# Recognition of RNA polymerase subunit Rpo10 by a helical minibinder

The target is the DNA-directed RNA polymerase subunit Rpo10, and the binder is a minibinder.

Target sequence: MIIPVRCFSCGRVIASDYVRFTEACTKIINETGREPRGEEKAKILDDLGVKRYCCRRMILSHKDLIDEVLPY

Starting design: SSEYERYAEVFAGVGKSPEERREIREFARSPENKEMREVMRFHIRVLVKMSDEKAERWFRDINEMSGVPASDEDVRRFLEMVEEMRQ

This is the structural model for those sequences.
């Protein structure tokens, strides 16, 4: 599975934040039976300390595009 | 220029100044960023399979969730890029 190492915009290393983001999303799915809402995803990013909008967009977009091509 | 510079500018440039967009293009073409270009290629491959309606809704949604909504011009540029990549 492709893991994004760097943000396209600022070059900041985001690989570990992405992995933690996907783990938090999976926890919500396991607990609720549904995909996380946008505000829940935003909360996860806040909790991880991902503040830059470009990094947030990168993480959000990559997760969605990976999900589009399931299974991985 | 390359499809990676185009994609980087159109996607990564939402909410960025002209100078920031130039830096993003230079960054995307840098030899040391091969891994980044592989991720961009993956993004492009998925996006070209979406309908324009789905791609537009998705692009608007992810930018809104990030905190910087895409303008209508940003969306137009994005969809033009996706169509170019389908060719």
């Amino acid at each position: 599975m492709i893991i994004p190492v760097r943000c396209f915009s600022c070059g900041r290393v985001i690989a570990s934040d992405y992995v933690r983001f996907t783990e938090a999303c999976t926890k919500i799915i396991n607990e609720t039976g549904r995909e996380p809402r946008g505000e829940e995803k935003a909360k996860i990013l806040d909790d991880l300390g991902v503040k830059r909008y470009c990094c947030r967009r990168m993480i959000l977009s990559h997760k969605d595009l990976i999900d589009e091509v399931l299974p991985y | 220029s390359s499809e990676y510079e185009r994609y980087a500018e159109v996607f990564a440039g939402v909410g960025k100044s002209p100078e920031e967009r130039r830096e993003i293009r230079e960054f995307a073409r840098s030899p040391e960023n091969k891994e980044m270009r592989e991720v961009m290629r993956f993004h492009i491959r998925v996006l070209v399979k979406m309908s324009d309606e789905k791609a537009e809704r998705w692009f608007r949604d992810i930018n809104e969730m990030s905190g910087v909504p895409a303008s209508d011009e940003d969306v137009r540029r994005f969809l033009e890029m996706v169509e170019e990549m389908r060719q």

All structures and binding effects described here are computational predictions; no experimental measurements were used.

## M65E

The first design carried the mutation M65E in helix 4 of the binder, with the starting design as the incumbent. Predicted affinity was essentially unchanged, and the incumbent stayed. Met65 had rested against the target's Gly38, whereas Glu65 formed a salt bridge with the target's Lys41. Elsewhere, binder Val39 gained a contact with target Pro4, while binder His43 lost one with target Met58. The new charge pairing probably did no more than make up for the lost nonpolar contact.

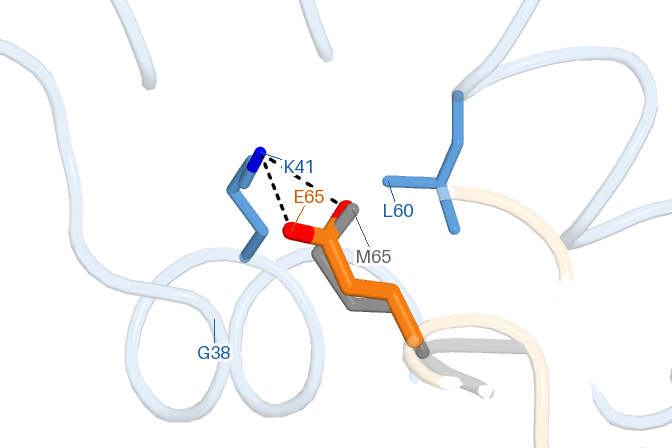
Close-up of M65E, with the old side chain in gray, the new one in orange and target residues Gly38, Lys41 and Leu60 in blue. Throughout, dashed lines are the polar contacts of just the one model drawn; the description keeps to bonds found in a majority of the models.

## V14I

This design changed a binder loop residue just after helix 1 through the mutation V14I. It was predicted to bind about as well as the incumbent, which was kept. The backbone of Val14 had made a hydrogen bond to the target's Arg57. With Ile14 that bond was gone, and the side chain packed against Arg57 instead. Binder Phe11 also lost its contact with target Phe8. Valine and isoleucine are both aliphatic and close in size, which may be why the exchange mattered so little.

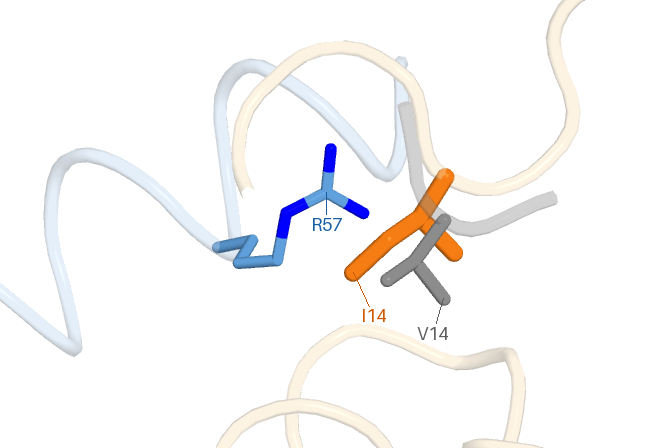
Close-up of V14I, showing the old and new side chains beside target Arg57.

## N63F

Here the mutation was N63F, in binder helix 4. The modelled interaction became weaker, so the incumbent was retained. Asn63 had hydrogen-bonded to the target's Arg57; Phe63 could only pack against it. Two contacts from helix 1 also disappeared: that of binder Phe11 with target Phe8, and the hydrogen bond from the backbone of Ala12 to Arg57. A likely reason is that phenylalanine cannot replace the polar interaction that asparagine offers arginine.

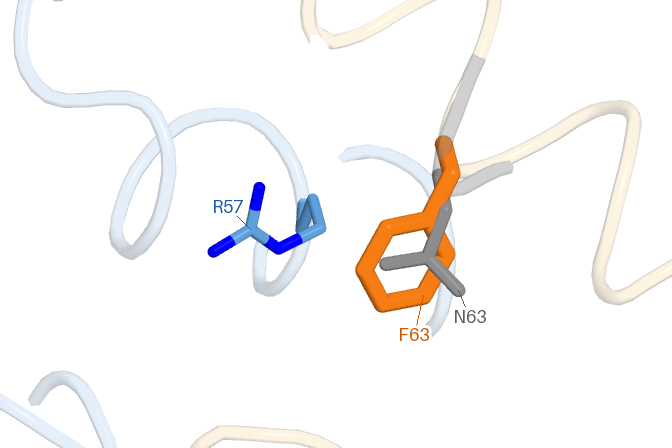
Close-up of N63F, showing the old and new side chains beside target Arg57.

## N63E

The same helix 4 position was given an acidic side chain in the mutation N63E. This design was expected to be a weaker binder than the incumbent, which remained in place. Glu63 packed against target Arg57 and formed a salt bridge with it, replacing the hydrogen bond of Asn63. Binder Phe11 again lost its contact with target Phe8. Opposite charges would ordinarily suit each other, so the contacts at this position do not explain the decline. The neutral asparagine was simply favored over both the aromatic and the acidic replacement.

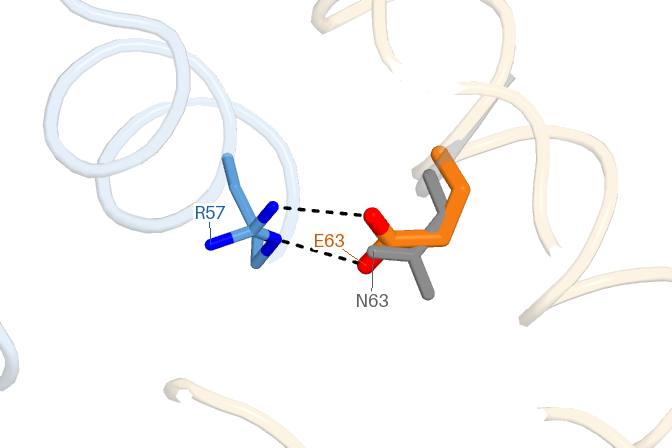
Close-up of N63E, showing the old and new side chains beside target Arg57.

## Y7M

The mutation Y7M replaced an aromatic residue in binder helix 1. It was predicted to impair binding, and the incumbent was not displaced. Tyr7 had packed against the target's Phe8, but Met7 only grazed that ring. Binder Phe11, on the same helix, also lost its contact with target Ser61. The weaker contacts agree with the prediction, though they do not show which loss mattered.

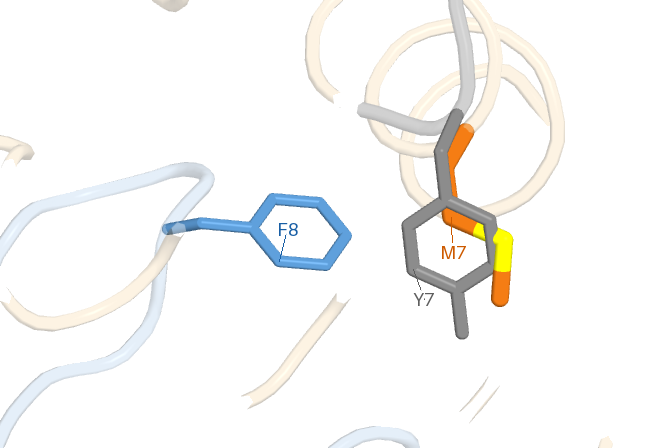
Close-up of Y7M, showing the old and new side chains beside target Phe8.

## W58Y

In helix 4 of the binder, the mutation W58Y exchanged one aromatic side chain for another. Predicted affinity neither rose nor fell appreciably, leaving the incumbent as it was. Trp58 had packed against target Ser61, Asp64 and Leu65 and hydrogen-bonded to Asp64. Tyr58 kept the packing but not the hydrogen bond. On helix 3, binder Glu35 gained a salt bridge with target Arg6, and binder Met36 a contact with target Val5. The retained aromatic packing, perhaps helped by these gains, may account for the even result.

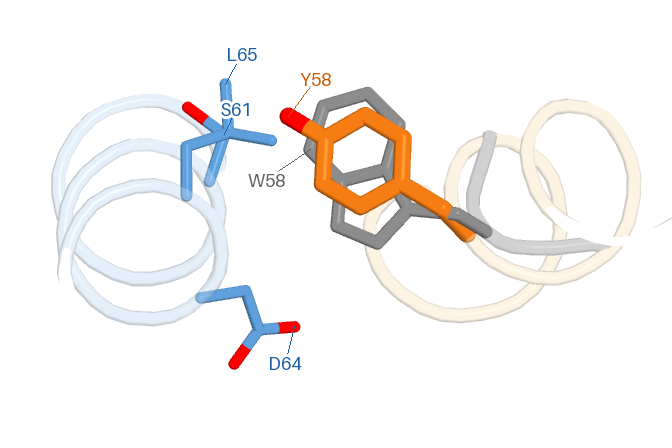
Close-up of W58Y, with target residues Ser61, Asp64 and Leu65 drawn around the old and new side chains.

## F42K

The mutation F42K put a positive charge in binder helix 3. The design was expected to bind with much the same affinity as the incumbent, which was kept. Phe42 had packed against target Ile2, His62, Leu65, Ile66 and Val69, and Lys42 retained only the contacts with Ile2 and Ile66. Binder Lys54 gave up its salt bridge with target Glu68 and packed against target Tyr72, while binder Met50 also moved off Glu68. In the other direction, binder Glu35 gained a salt bridge with target Arg6. The nonpolar part of lysine's long chain may have preserved some of the packing, but the contacts do not fully explain why so large a change cost so little.

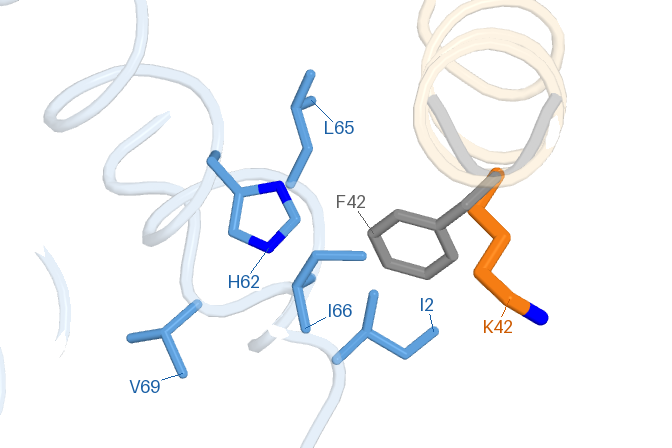
Close-up of F42K, with target residues Ile2, His62, Leu65, Ile66 and Val69 drawn around the old and new side chains.

## Y7R

The helix 1 position facing target Phe8 was tested again with the mutation Y7R. No clear change in affinity was predicted, and the incumbent held its place. Arg7 made no lasting contact with the target, so the packing of Tyr7 on Phe8 was lost. Binder Phe11 lost its contacts with target Phe8, Arg57 and Ser61, while binder His43 gained one with Ser61. These losses would suggest a weaker binder, and the contacts do not explain why none was predicted. They also caution against blaming the Y7M result on reduced contact with Phe8 alone.

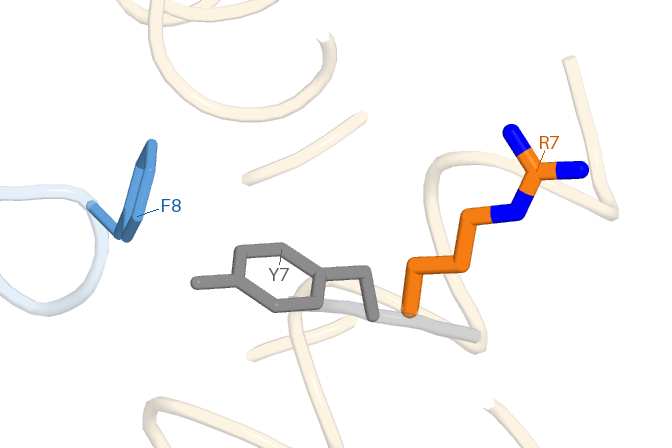
Close-up of Y7R, showing the old and new side chains beside target Phe8.

## V14E

The mutation V14E introduced an acidic residue into the loop after binder helix 1. It was predicted to impair binding, so the incumbent stayed. The hydrogen bond from the backbone of Val14 to target Arg57 was lost, and Glu14 found no stable contact of its own. A negative charge might have been expected to pair with Arg57, but none did so in the model. An unpaired charge in place of a small nonpolar side chain is a plausible cause of the loss.

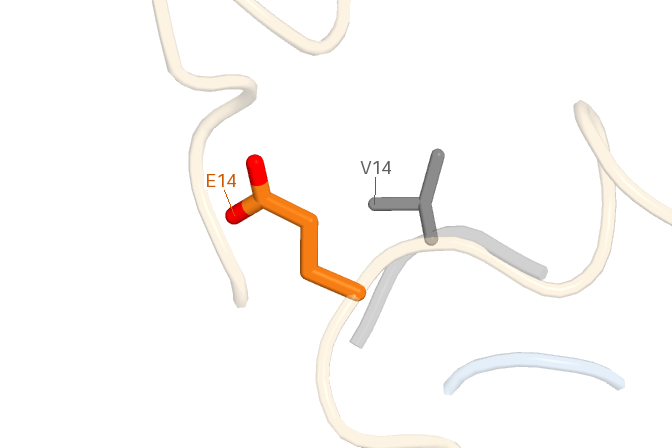
Close-up of V14E, with the old binder laid onto the new pose; no target residue is close enough to be drawn.

## H43I

In the middle of binder helix 3, the mutation H43I replaced a polar aromatic side chain with an aliphatic one. Predicted affinity fell sharply, and the incumbent was retained. His43 had packed against target Phe8, Met58, His62 and Leu65 and hydrogen-bonded to His62. The model with Ile43 did not settle on a reliable placement of the binder, so its new contacts cannot be interpreted. Isoleucine cannot form a side-chain hydrogen bond, and losing the one to His62 may have contributed.

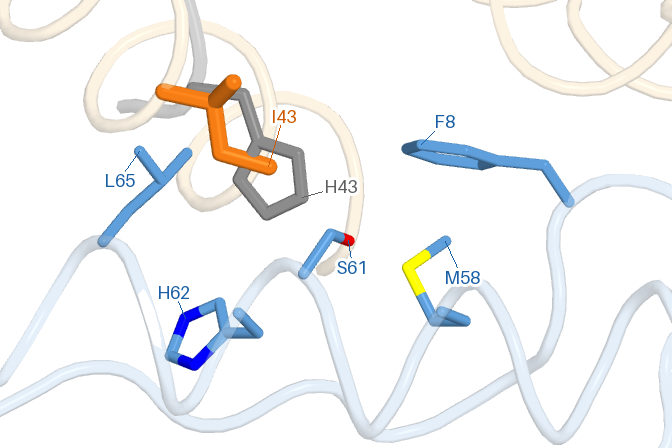
Close-up of H43I, with target residues Phe8, Met58, Ser61, His62 and Leu65 drawn around the old and new side chains.

## F27N

The mutation F27N placed a smaller, polar residue in binder helix 2. The modelled interaction was about as strong as before, and the incumbent did not change. Phe27 had packed against target Gly11, while Asn27 made no steady contact with the target. The contact with glycine, which has no side chain to pack against, may have contributed little.

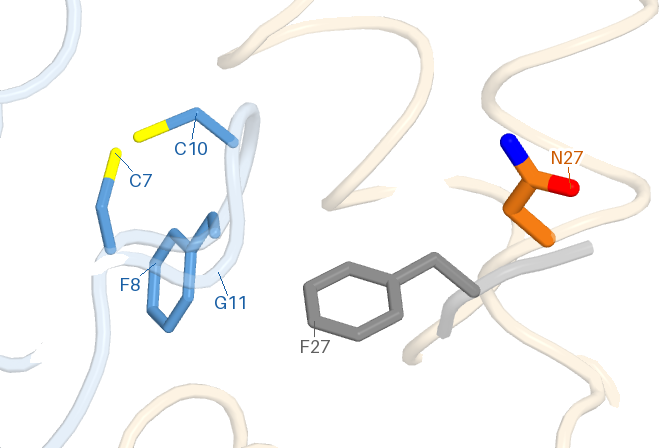
Close-up of F27N, with target residues Cys7, Phe8, Cys10 and Gly11 drawn around the old and new side chains.

## V14W

The mutation V14W set a large aromatic side chain in the loop after binder helix 1. This design was expected to be a weaker binder, and the incumbent was kept. The backbone hydrogen bond of Val14 to target Arg57 disappeared, and Trp14 made no lasting contact in its place. Binder Met36 gained a contact with target Val5. Tryptophan's bulk may be poorly accommodated at this position, where isoleucine had been tolerated.

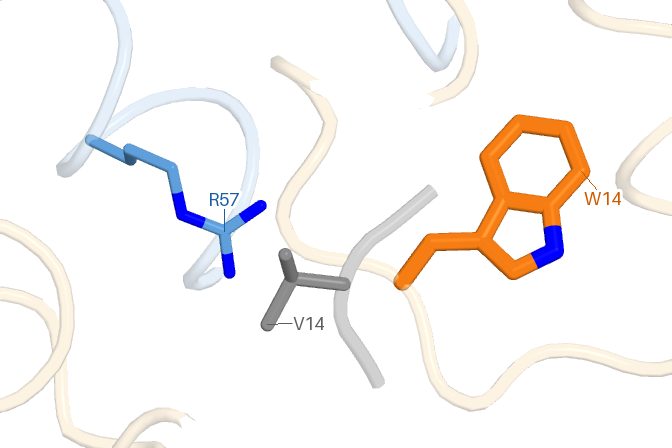
Close-up of V14W, showing the old and new side chains beside target Arg57.

## K16F

The mutation K16F exchanged a charged residue for an aromatic one in the binder loop between helices 1 and 2. It was predicted to improve binding by a large margin, and this design became the new incumbent. Lys16 had lain at the edge of target Ser9 and Cys54 with little real contact. Phe16 packed against both, and against target Tyr53. Nearby, the backbone of binder Gly15 formed a hydrogen bond to Tyr53, and binder Ser66 also came to pack on that residue. The likely reason is that a nonpolar aromatic ring suits Tyr53 and Cys54 better than a charged lysine does.

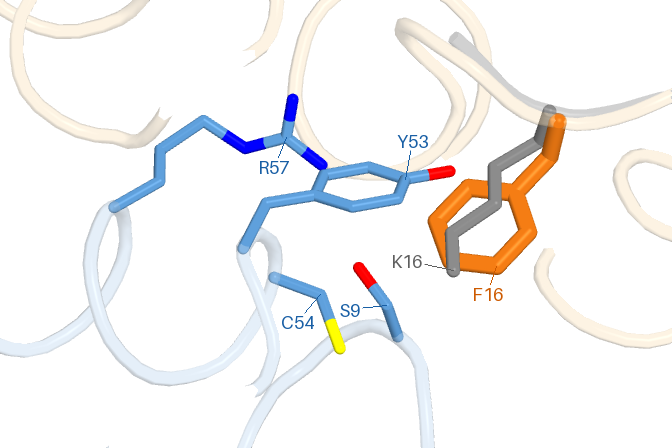
Close-up of K16F, with target residues Ser9, Tyr53, Cys54 and Arg57 drawn around the old and new side chains.

## V14P

With Phe16 now in the incumbent, the mutation V14P was made two residues before it. Predicted affinity decreased greatly, and the incumbent with K16F was kept. Pro14 preserved the backbone hydrogen bond to target Arg57 and also packed against it. Binder Ala12, however, lost its packing on target Phe8 and Ser9 and its backbone hydrogen bond to Ser9. New contacts joined binder Phe11 to target Met58, Phe27 to Cys10 and Val39 to Ile2. Proline's rigidity may have disturbed the adjoining end of helix 1, outweighing these gains.

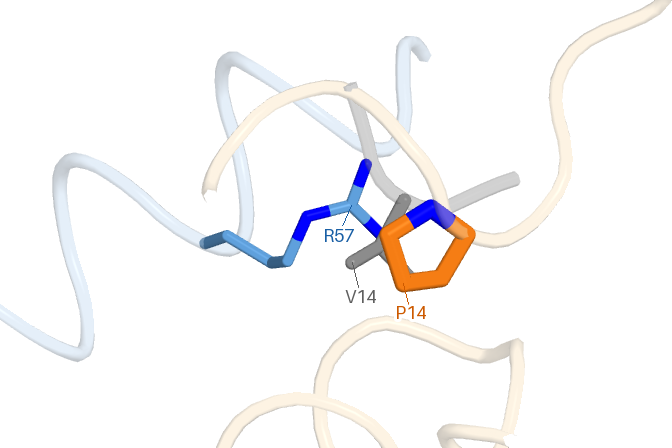
Close-up of V14P, with the old binder laid onto the new pose and target Arg57 drawn.

## M40F

The mutation M40F brought an aromatic side chain to binder helix 3. The modelled interaction was weaker than that of the incumbent, which remained. Met40 and Phe40 both packed against target Phe8, but binder Phe11 and His43 lost their contacts with that ring. Binder Tyr4 gained one with it, and binder Met36 reached target Pro4 and Val5. The stiffer phenylalanine may have crowded the neighbors that share Phe8.

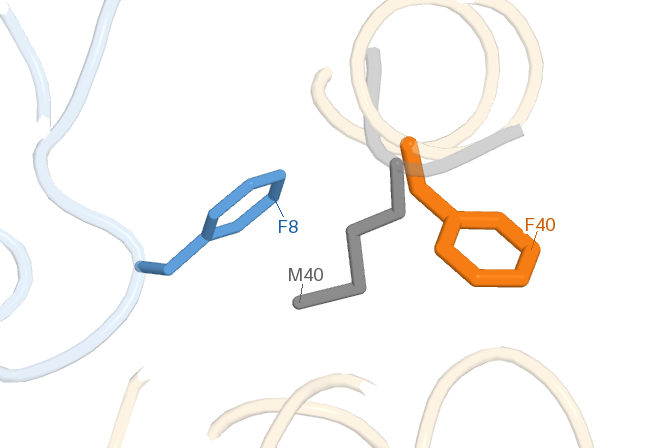
Close-up of M40F, showing the old and new side chains beside target Phe8.

## F27L

Position 27 in binder helix 2 was revisited with the mutation F27L. This design was expected to be a stronger binder than the incumbent and replaced it, so F27L was carried forward together with K16F. Phe27 had packed against target Gly11. Leu27 lay only lightly against target Cys7, Phe8, Ser9, Cys10 and Gly11, while binder Val39 gained a contact with target Ile2. Leucine's smaller nonpolar side chain may fit this area better, but such light contacts do not fully explain the improvement.

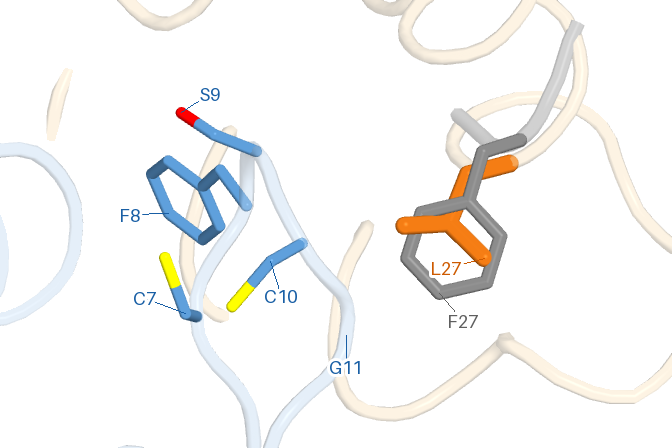
Close-up of F27L, with target residues Cys7, Phe8, Ser9, Cys10 and Gly11 drawn around the old and new side chains.

## V68T

The mutation V68T altered a loop residue after binder helix 4. Predicted affinity was practically the same, and the incumbent with K16F and F27L stayed. Val68 and Thr68 both packed against target Tyr53, with no other notable change. The two side chains are similar in size, which probably explains the tolerance.

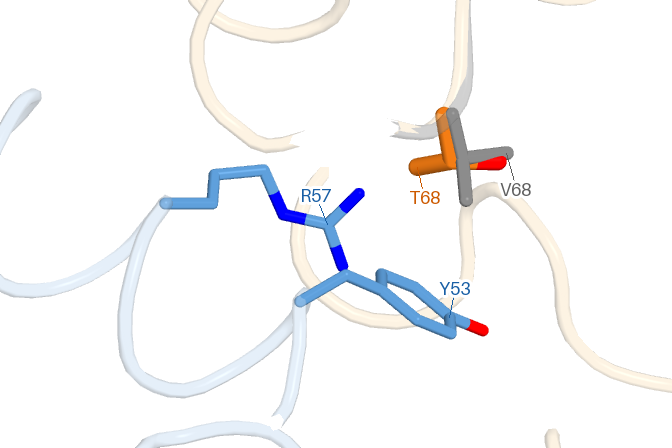
Close-up of V68T, with target residues Tyr53 and Arg57 drawn beside the old and new side chains.

## Y7V

The mutation Y7V put a small aliphatic residue at the helix 1 position facing target Phe8. The design was predicted to perform on a par with the incumbent, which was not replaced. Val7 still packed against Phe8, and the backbone of binder Phe11 gained a hydrogen bond to target Arg57. The retained nonpolar contact may have been sufficient, although Y7R had shown little predicted cost even without it.

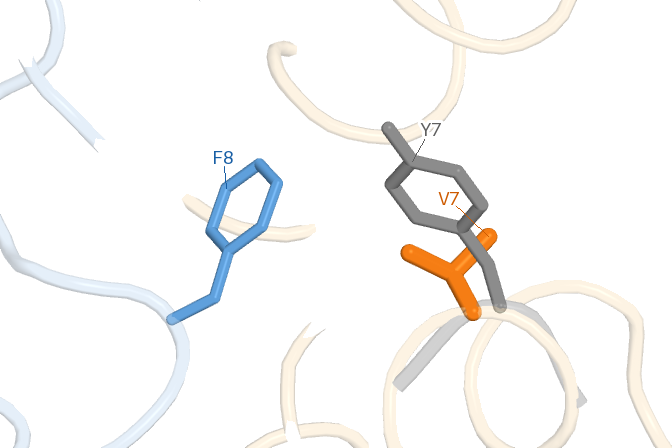
Close-up of Y7V, showing the old and new side chains beside target Phe8.

## The final design

The overall best was the starting design with K16F and F27L, expected to be a far stronger binder than the start.

Final design: SSEYERYAEVFAGVGFSPEERREIRELARSPENKEMREVMRFHIRVLVKMSDEKAERWFRDINEMSGVPASDEDVRRFLEMVEEMRQ

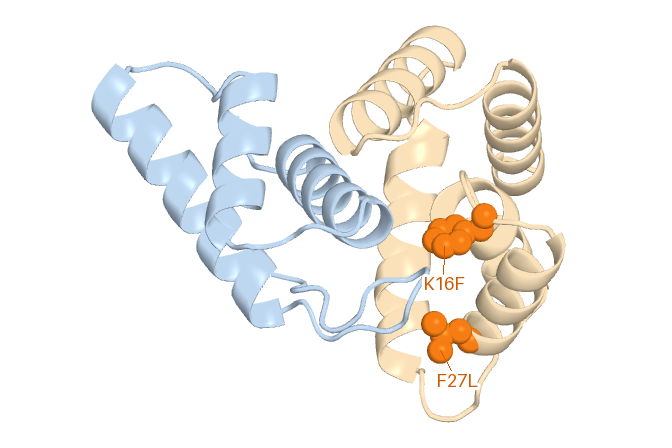
The whole final complex, with the target in pale blue, the binder in pale orange and the side chains that differ from the start as orange spheres.

## What this target wants from a binder

The predictions most clearly favor an aromatic, nonpolar side chain at binder position 16, where phenylalanine meets target Ser9, Tyr53 and Cys54 and lysine gained little. At position 27 they favor leucine over phenylalanine. Asparagine there was neutral, but it was tested before K16F was in place, so its comparison with leucine is indirect.

Around target Arg57, they favor asparagine at position 63, since neither an aromatic ring nor an acid matched it, even when the acid formed a salt bridge. Position 14 is best kept small and aliphatic: valine and isoleucine were equivalent, glutamate and tryptophan were worse, and proline was much worse. The backbone hydrogen bond there is not a sufficient guide, because isoleucine lost it without penalty and proline kept it.

On helix 3, histidine at position 43 deserves protection, as isoleucine brought a severe predicted loss. Methionine at position 40 was preferred to phenylalanine against target Phe8. Position 7 faces the same ring but is more permissive: valine and arginine were neutral and only methionine was worse, with no simple rule to connect them.

Positions 42, 58, 65 and 68 tolerated the single replacement tried at each, which leaves other choices open. Binder Phe11, Ala12, Val46 and Lys54 also touch the target in the final model, but they were never varied, so their importance remains untested. Overall, the predictions favor filling the area around Tyr53 and Cys54 with a nonpolar ring, keeping a neutral polar partner for Arg57, and avoiding charge, bulk or proline in the loop at position 14.